Client: The target is an M23 family metallopeptidase from a Candidatus Woesearchaeota archaeon: MSQTKNVYALPFNKKDLIKAISHPKAHFAHLSNAIDFILPLGTKVLASKAGKVIDIKVDSNKGGFEPKYNDMKFVNYLTIKHSNKEYSQYVHLKHNGSLVKIGDKVKQGQPIALSGNTGFTTAPHLHFHIFKFVKTGIGWETLKIKFKEKVFVDKTDNPVPKKFNKTLKELERVRKSLK

The starting binder is a nanobody, numbered sequentially along its chain: EVQLLESGGGLVQAGDSLRLSCAASGRTLINTVLGWFRQAPGKEREFVAAITWSEDITYYADSVKGRFTISRDNAKNTVYLQMNSLKPEDTAIYYCAALTLNPGSNFYSSNDYDYWGQGTQVTVSS

A model of the two together, with the target as the first chain:
Amino acid sequence: MSQTKNVYALPFNKKDLIKAISHPKAHFAHLSNAIDFILPLGTKVLASKAGKVIDIKVDSNKGGFEPKYNDMKFVNYLTIKHSNKEYSQYVHLKHNGSLVKIGDKVKQGQPIALSGNTGFTTAPHLHFHIFKFVKTGIGWETLKIKFKEKVFVDKTDNPVPKKFNKTLKELERVRKSLK
Amino acid sequence: EVQLLESGGGLVQAGDSLRLSCAASGRTLINTVLGWFRQAPGKEREFVAAITWSEDITYYADSVKGRFTISRDNAKNTVYLQMNSLKPEDTAIYYCAALTLNPGSNFYSSNDYDYWGQGTQVTVSS
Repeated sequence: MSQTKNVYALPFNKKDLIKAISHPKAHFAHLSNAIDFILPLGTKVLASKAGKVIDIKVDSNKGGFEPKYNDMKFVNYLTIKHSNKEYSQYVHLKHNGSLVKIGDKVKQGQPIALSGNTGFTTAPHLHFHIFKFVKTGIGWETLKIKFKEKVFVDKTDNPVPKKFNKTLKELERVRKSLK
Repeated sequence: EVQLLESGGGLVQAGDSLRLSCAASGRTLINTVLGWFRQAPGKEREFVAAITWSEDITYYADSVKGRFTISRDNAKNTVYLQMNSLKPEDTAIYYCAALTLNPGSNFYSSNDYDYWGQGTQVTVSS
């Protein structure tokens, strides 16, 4: 399992962190090293490392735990290019919640966005990962993150309410197809 | 918005070479993957090749590895597909497509590409 070459700061003020989670059924295959940080809605999201903002999508005001929200048009996110060909992505951002523009150079710890609940979510959180391009799978994969801070990530599999069974079946189908 | 215009298609004989071009305009490409797909009559659109704009990393379908080369020219915002040792099985409409690097992107899946050119016909006679 590949690890980041860069060392990253937490993408928020540590005092705002409620819990860090990486559920195996939600984070598998290319996303297996992604982390969900449970934060209050509208928490300032910080750049984890200096870099260049290469993408911003903050036009969605929709989200929930319904199969239709798995369509990426409903998710907001921001992407930063760092040294060593590593990229950070900050997902589920607030509608119109960017504090920066594409092309901006940002410093580690600089506010870049507001956390939200857009796209495929059960609750407000920040989905965060570092990725690199690879020639296998879907063309990219997440990396095990080296953080400046000590962080406990809860990887236990917590049950989801039965009313979301259709969504869970869809997630399991995707998981099996990606290996 | 990205606008894509393919050129360079035509009729050639088996064993010939052909170079397709795809001019991209409308916005910066730094956050994109540019790809080529093809569709033969009666078949599903299939992946051919892709290139990441930011890292110049290339991807190929197994059926074209060693014969086709994808490349880019930053100054012209243009992607090329050099097709060598063409076979009748390569006959298809070739489409240029662009994918924005979102958290769910699958570079091999046509469904994940947001912008498409109109296509250019490549016909390889035996």

How does it sit?

Consultant: All three binding loops engage a site made largely of strands and loops. CDR1 touches target Ile54 and Asp55. CDR2 lies against target Tyr87, Phe133 and Lys135, while CDR3 reaches from target Met72 and Tyr77 to the stretch ending at Trp140. The structures and all changes in binding are computed, with nothing measured. Each mutant is compared with the template, meaning the best design so far.

Client: What does Pro103Asn do in CDR3?

Consultant: It is expected to reduce affinity. Proline packs against target Met72, Tyr77, Gln89 and Val91, whereas asparagine trades these for contact and a hydrogen bond with target His127. One polar link seems a poor substitute for a ring fitted against a largely nonpolar patch.

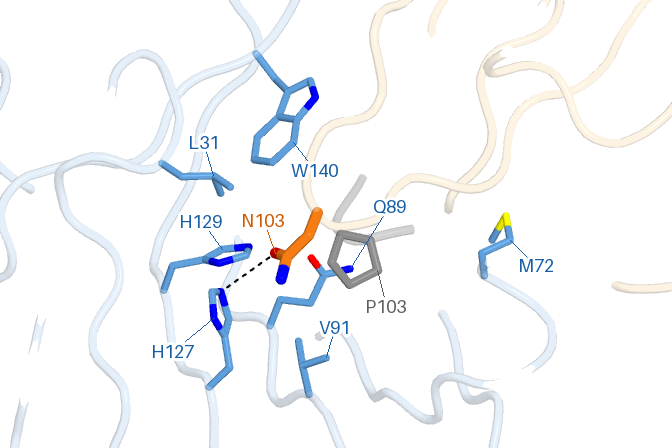
Pro103Asn, with the old side chain gray, the new one orange and target residues blue, including Met72, Val91 and His127. Only one of the repeated predictions is pictured each time, with dashes for its possible hydrogen bonds; the discussion ignores those that don't recur across predictions.

Client: And Thr58Gln, in CDR2?

Consultant: Predicted affinity is essentially unchanged. Both residues only graze target Lys135, so the longer side chain finds nothing new to hold. The template stays.

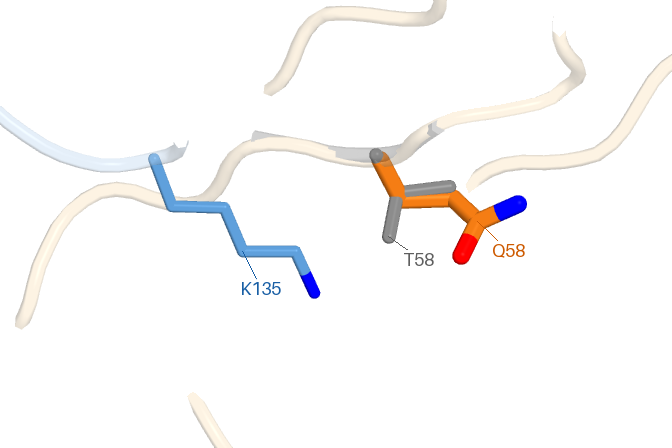
Thr58Gln beside target Lys135.

Client: What about Ser54Tyr + Asn106Gln, spanning CDR2 and CDR3?

Consultant: The modelled interface deteriorates sharply, and the mutant cannot be placed reliably on the target. In the template, Ser54 hydrogen-bonds to target Tyr87 and, through a backbone contact, Lys81, while Asn106 rests on target Ile138. Tyrosine may be too bulky for serine's place, but the two edits cannot be judged separately.

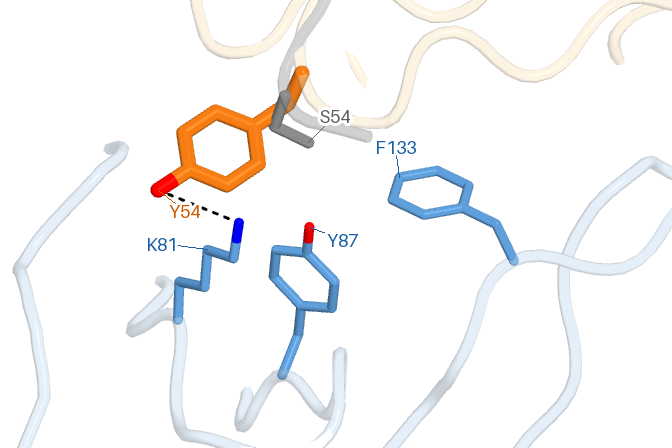
Ser54Tyr with target Lys81, Tyr87 and Phe133.

Client: How does Pro103Glu fare?

Consultant: This mutant is expected to reduce affinity. Glutamate gives up proline's contacts and leans on target Leu31, with no salt bridge to offset its charge. Some packing appears elsewhere, including binder Leu101 on target Phe131, but binder Asn31 loses its hydrogen bond to target Asp55.

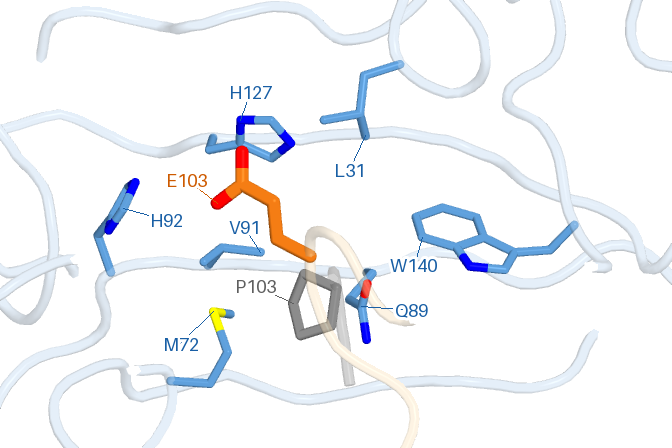
Pro103Glu among target Leu31, Met72, Gln89 and Val91.

Client: And Pro103Ala?

Consultant: The modelled interface deteriorates. Alanine merely brushes target Met72, Gln89, His129 and Trp140. Since a small nonpolar residue loses ground just as the polar ones do, polarity cannot be the whole explanation. Proline's shape, and perhaps its stiffening of the loop, probably matter, and the template keeps it.

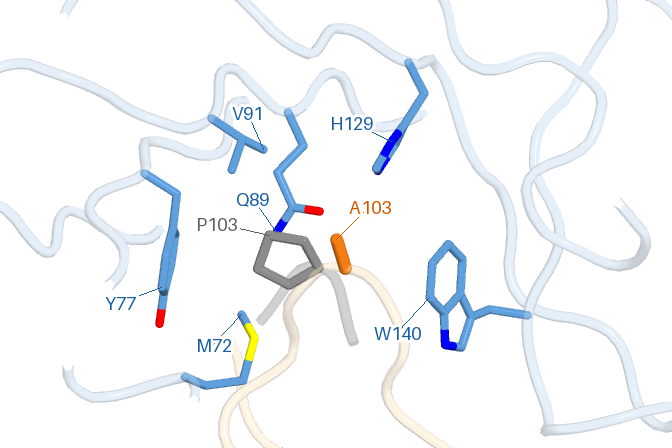
Pro103Ala with target Met72, Gln89, His129 and Trp140.

Client: What happens next door with Asn102Arg?

Consultant: Little change in affinity is expected. Arginine packs on target Met72 and Tyr77 just as asparagine does, and its charge gains no partner. Asn102 remains.

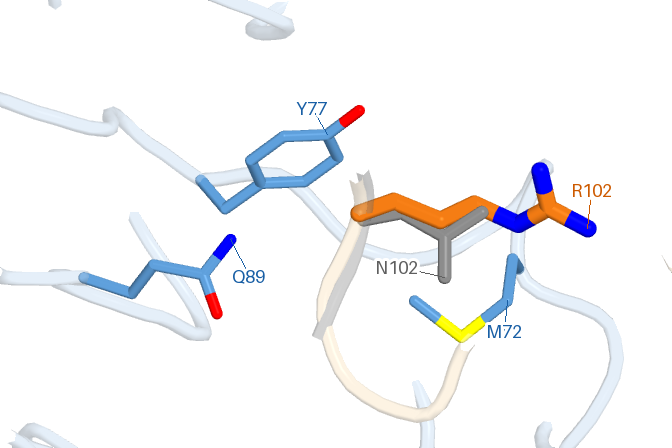
Asn102Arg against target Met72 and Tyr77.

Client: What about Glu55Ile in CDR2?

Consultant: It is expected to reduce affinity greatly. Glutamate forms a salt bridge with target Lys81, hydrogen-bonds to Tyr87 and packs on Lys85, Tyr87 and Phe133. Isoleucine keeps only the Phe133 contact. A branched hydrocarbon appears ill suited to this corner, with its lysines and tyrosine hydroxyl.

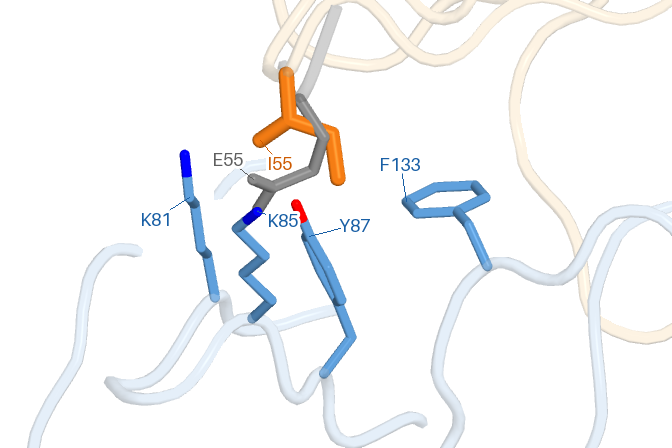
Glu55Ile with target Lys81, Lys85, Tyr87 and Phe133.

Client: And Ile57Phe, in the same loop?

Consultant: The modelled interface improves. Phenylalanine retains isoleucine's packing on target Phe133 and Lys135 and adds Val134, so the broad ring probably covers this surface more fully. Binder Ser54 also settles against target Tyr87. Binder Glu55 loses its salt bridge to target Lys81, suggesting that this link is dispensable. The mutant becomes the template.

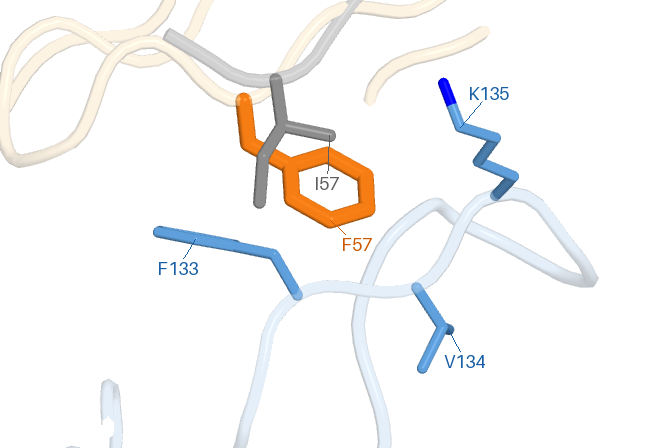
Ile57Phe against target Phe133, Val134 and Lys135.

Client: What comes of Tyr59Asn + Pro103His, in CDR2 and CDR3?

Consultant: A steep fall in affinity is predicted, with no dependable binding pose. The template's Tyr59 packs on target Lys135 and Gly139 and hydrogen-bonds to the Gly139 backbone, while Pro103 sits on target Met72, Tyr77 and Val91. Losing proline is costly in the earlier predictions, but how much each edit contributes here is unknown.

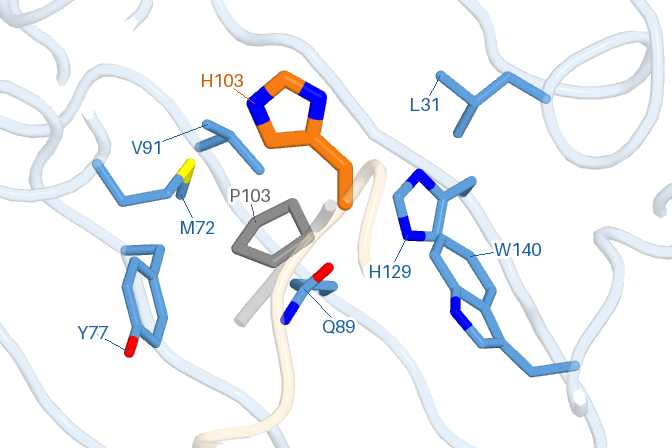
Pro103His with target Met72, Tyr77 and Val91.

Client: How about Thr100Arg + Gly104Gln, both in CDR3?

Consultant: Together they are expected to enhance affinity. Thr100 hardly reaches target Tyr77, whereas arginine forms a salt bridge with target Asp55 and a hydrogen bond to the Ile56 backbone. Gly104 only skims target Met72 and Trp140, whereas glutamine packs on Met72 and hydrogen-bonds to Asn70. Binder Leu101 also gains contact with target Phe131. Longer side chains seem to reach unused partners, though neither edit can take the credit alone. Both enter the template.

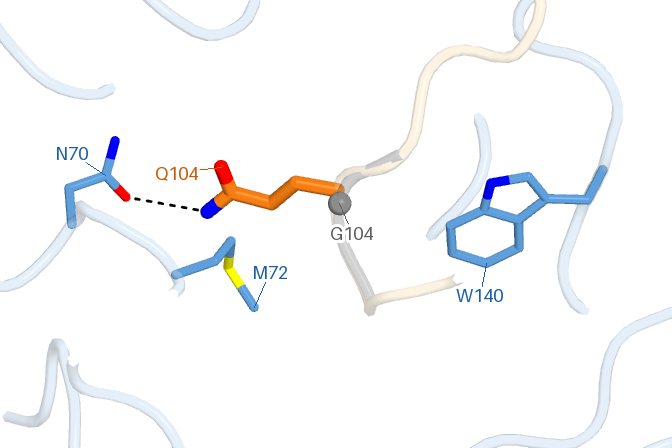
Gly104Gln with target Asn70, Met72 and Trp140.

Client: What does Tyr108Thr do, further along CDR3?

Consultant: The modelled interface holds about level. Tyrosine hydrogen-bonds to the backbone of target Lys135 and packs on Gly137 and Ile138, while threonine just grazes Gly137. Other binder residues may compensate: Tyr59 moves its hydrogen bond from target Gly139 to Gly137 and touches Thr136, and Phe107 packs on target Ile138. The template keeps Tyr108.

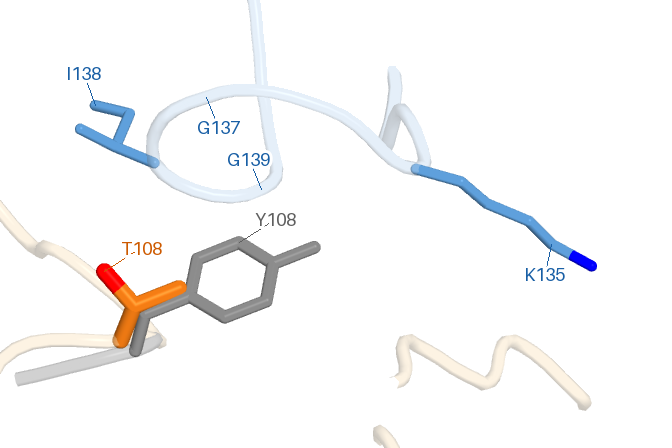
Tyr108Thr beside target Lys135, Gly137 and Ile138.

Client: And Gln104Glu?

Consultant: Expected affinity hardly moves. Glutamate, similar in size to glutamine, still packs on target Met72 but loses the hydrogen bond to Asn70. That bond therefore seems to contribute little by itself. Gln104 stays.

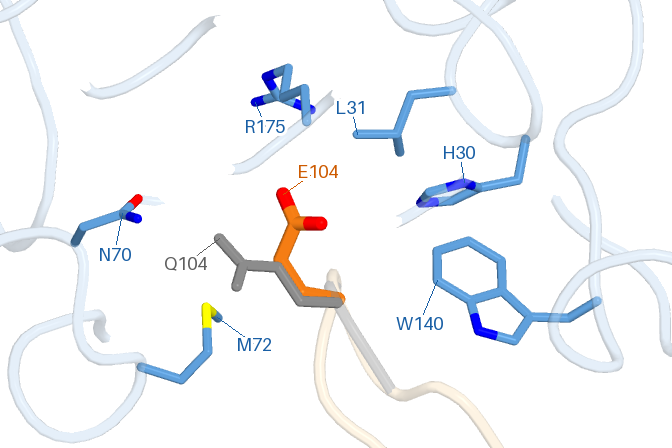
Gln104Glu near target Asn70 and Met72.

Client: What about Phe107Trp in CDR3?

Consultant: The modelled interface deteriorates badly. Phenylalanine packs on target Phe133, Gly139 and Trp140. Tryptophan exchanges Trp140 for Ile138 and preserves the main-chain hydrogen bond with Ile138. Elsewhere, binder Ser54 loses its packing on target Tyr87, and binder Ile30 meets target Lys52. The larger ring may fit poorly, although these modest shifts do not fully explain so large a decline.

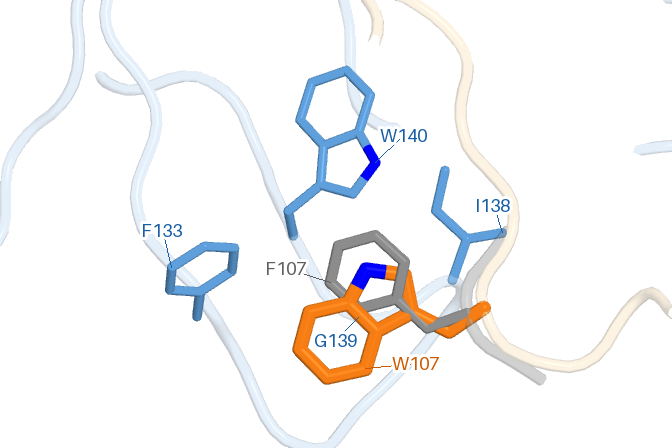
Phe107Trp with target Phe133, Ile138, Gly139 and Trp140.

Client: How does Thr28Asp + Tyr108Asn turn out, in CDR1 and CDR3?

Consultant: No appreciable change in affinity is predicted. Thr28 scarcely touches target Ile102, and aspartate makes no lasting contact. Asn108 replaces tyrosine's contacts with a hydrogen bond to the backbone of target Gly137, while binder Tyr59 and Phe107 adjust as they do with Thr108. Neither edit is carried forward.

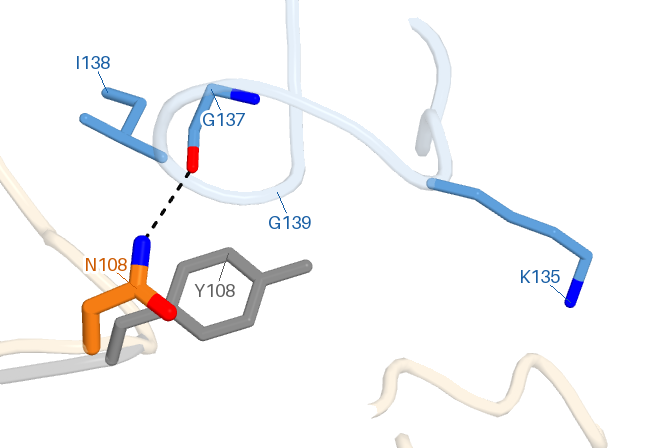
Tyr108Asn beside target Lys135, Gly137 and Ile138.

Client: And Glu55Phe + Tyr108Asn?

Consultant: This pair is expected to reduce affinity severely. Phe55 packs on target Ile54, Lys81, Tyr87 and Phe133 but cannot make glutamate's hydrogen bond to Tyr87. Binder Ser54 loses both its hydrogen bonds, and binder Ile30 leaves target Ile54. Asn108 behaves as in the preceding mutant, so suspicion falls on Phe55. As with isoleucine, nonpolar packing appears unable to replace the polar contacts here.

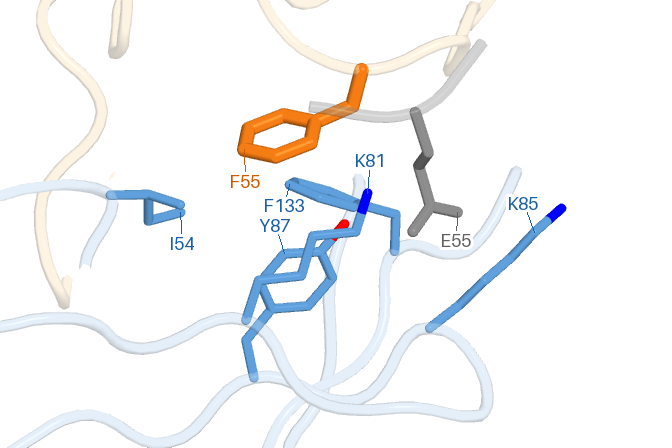
Glu55Phe among target Ile54, Lys81, Tyr87 and Phe133.

Client: What does Phe107Leu do?

Consultant: The modelled interface is about as good as before. Leucine keeps the packing on target Phe133 and Gly139 and the main-chain bond with Ile138, while binder Ile30 gains target Lys52. Like tryptophan, it loses target Trp140, so that loss alone is unlikely to explain tryptophan's result; excess bulk is more plausible. The template retains phenylalanine.

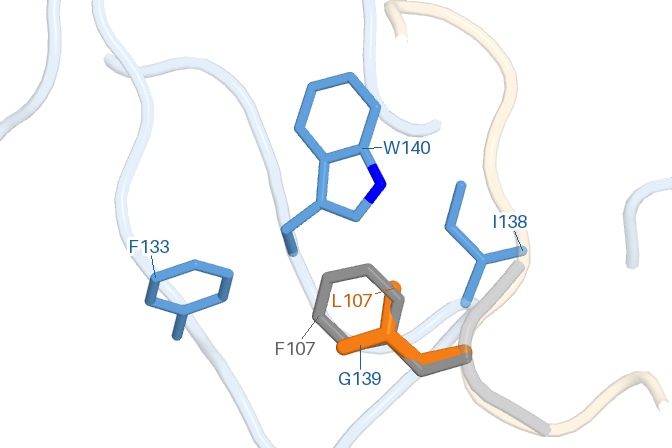
Phe107Leu with target Phe133, Gly139 and Trp140.

Client: And Thr52Pro, in CDR2?

Consultant: It is expected to enhance affinity. Both residues pack on target Phe133, and binder Glu55 stops packing on target Tyr87, so the contacts do not explain the gain. Proline might steady the loop in a suitable shape. This edit joins the template.

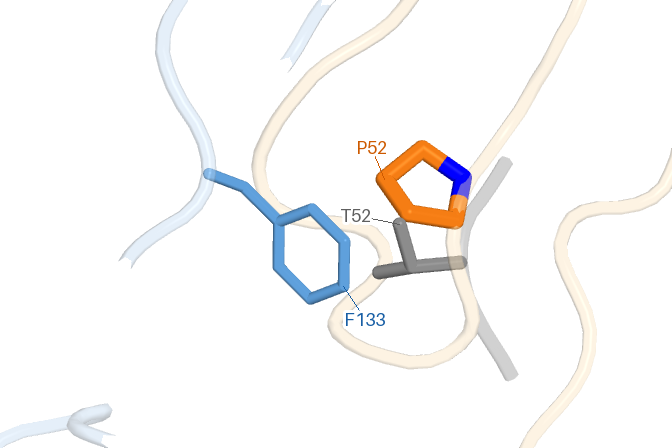
Thr52Pro against target Phe133.

Client: Which design comes out best overall?

Consultant: The one carrying Thr52Pro + Ile57Phe + Thr100Arg + Gly104Gln. Its modelled interface is confidently placed, and its predicted affinity is far above that of the starting design.

Its sequence is: EVQLLESGGGLVQAGDSLRLSCAASGRTLINTVLGWFRQAPGKEREFVAAIPWSEDFTYYADSVKGRFTISRDNAKNTVYLQMNSLKPEDTAIYYCAALRLNPQSNFYSSNDYDYWGQGTQVTVSS

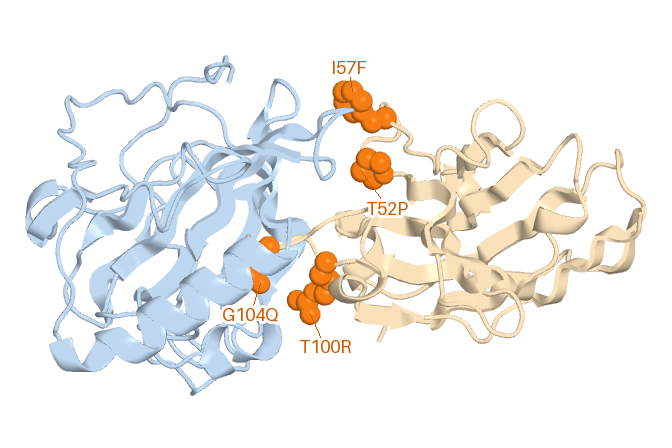
The final complex, with the target pale blue, the binder pale orange and side chains that differ from the start as orange spheres.

Client: So what does this target want from a binder?

Consultant: The predictions favor well-fitted nonpolar side chains around target Phe133, supplied by binder Pro52, Phe57, Leu101 and Phe107. Position 107 accepts leucine but fares badly with tryptophan. They also favor proline at 103, against target Met72 and Val91, over every replacement tried.

Around that core, they favor the binder pair Arg100 and Gln104, reaching target Asp55 and the Met72 region, with glutamate about as good at 104. Binder Tyr59 and Phe107 hydrogen-bond to the backbone of the target loop leading to Trp140, while binder positions 28, 58, 102 and 108 tolerate the changes tried.

Near target Lys81, Lys85 and Tyr87, the predictions favor keeping CDR2 polar. In the best design, binder Asp56 forms a salt bridge with target Lys85, and Glu55 is no longer a main contact. Even so, the mutants with isoleucine or phenylalanine at binder position 55 fare very poorly, so the predictions favor avoiding hydrophobic replacements there.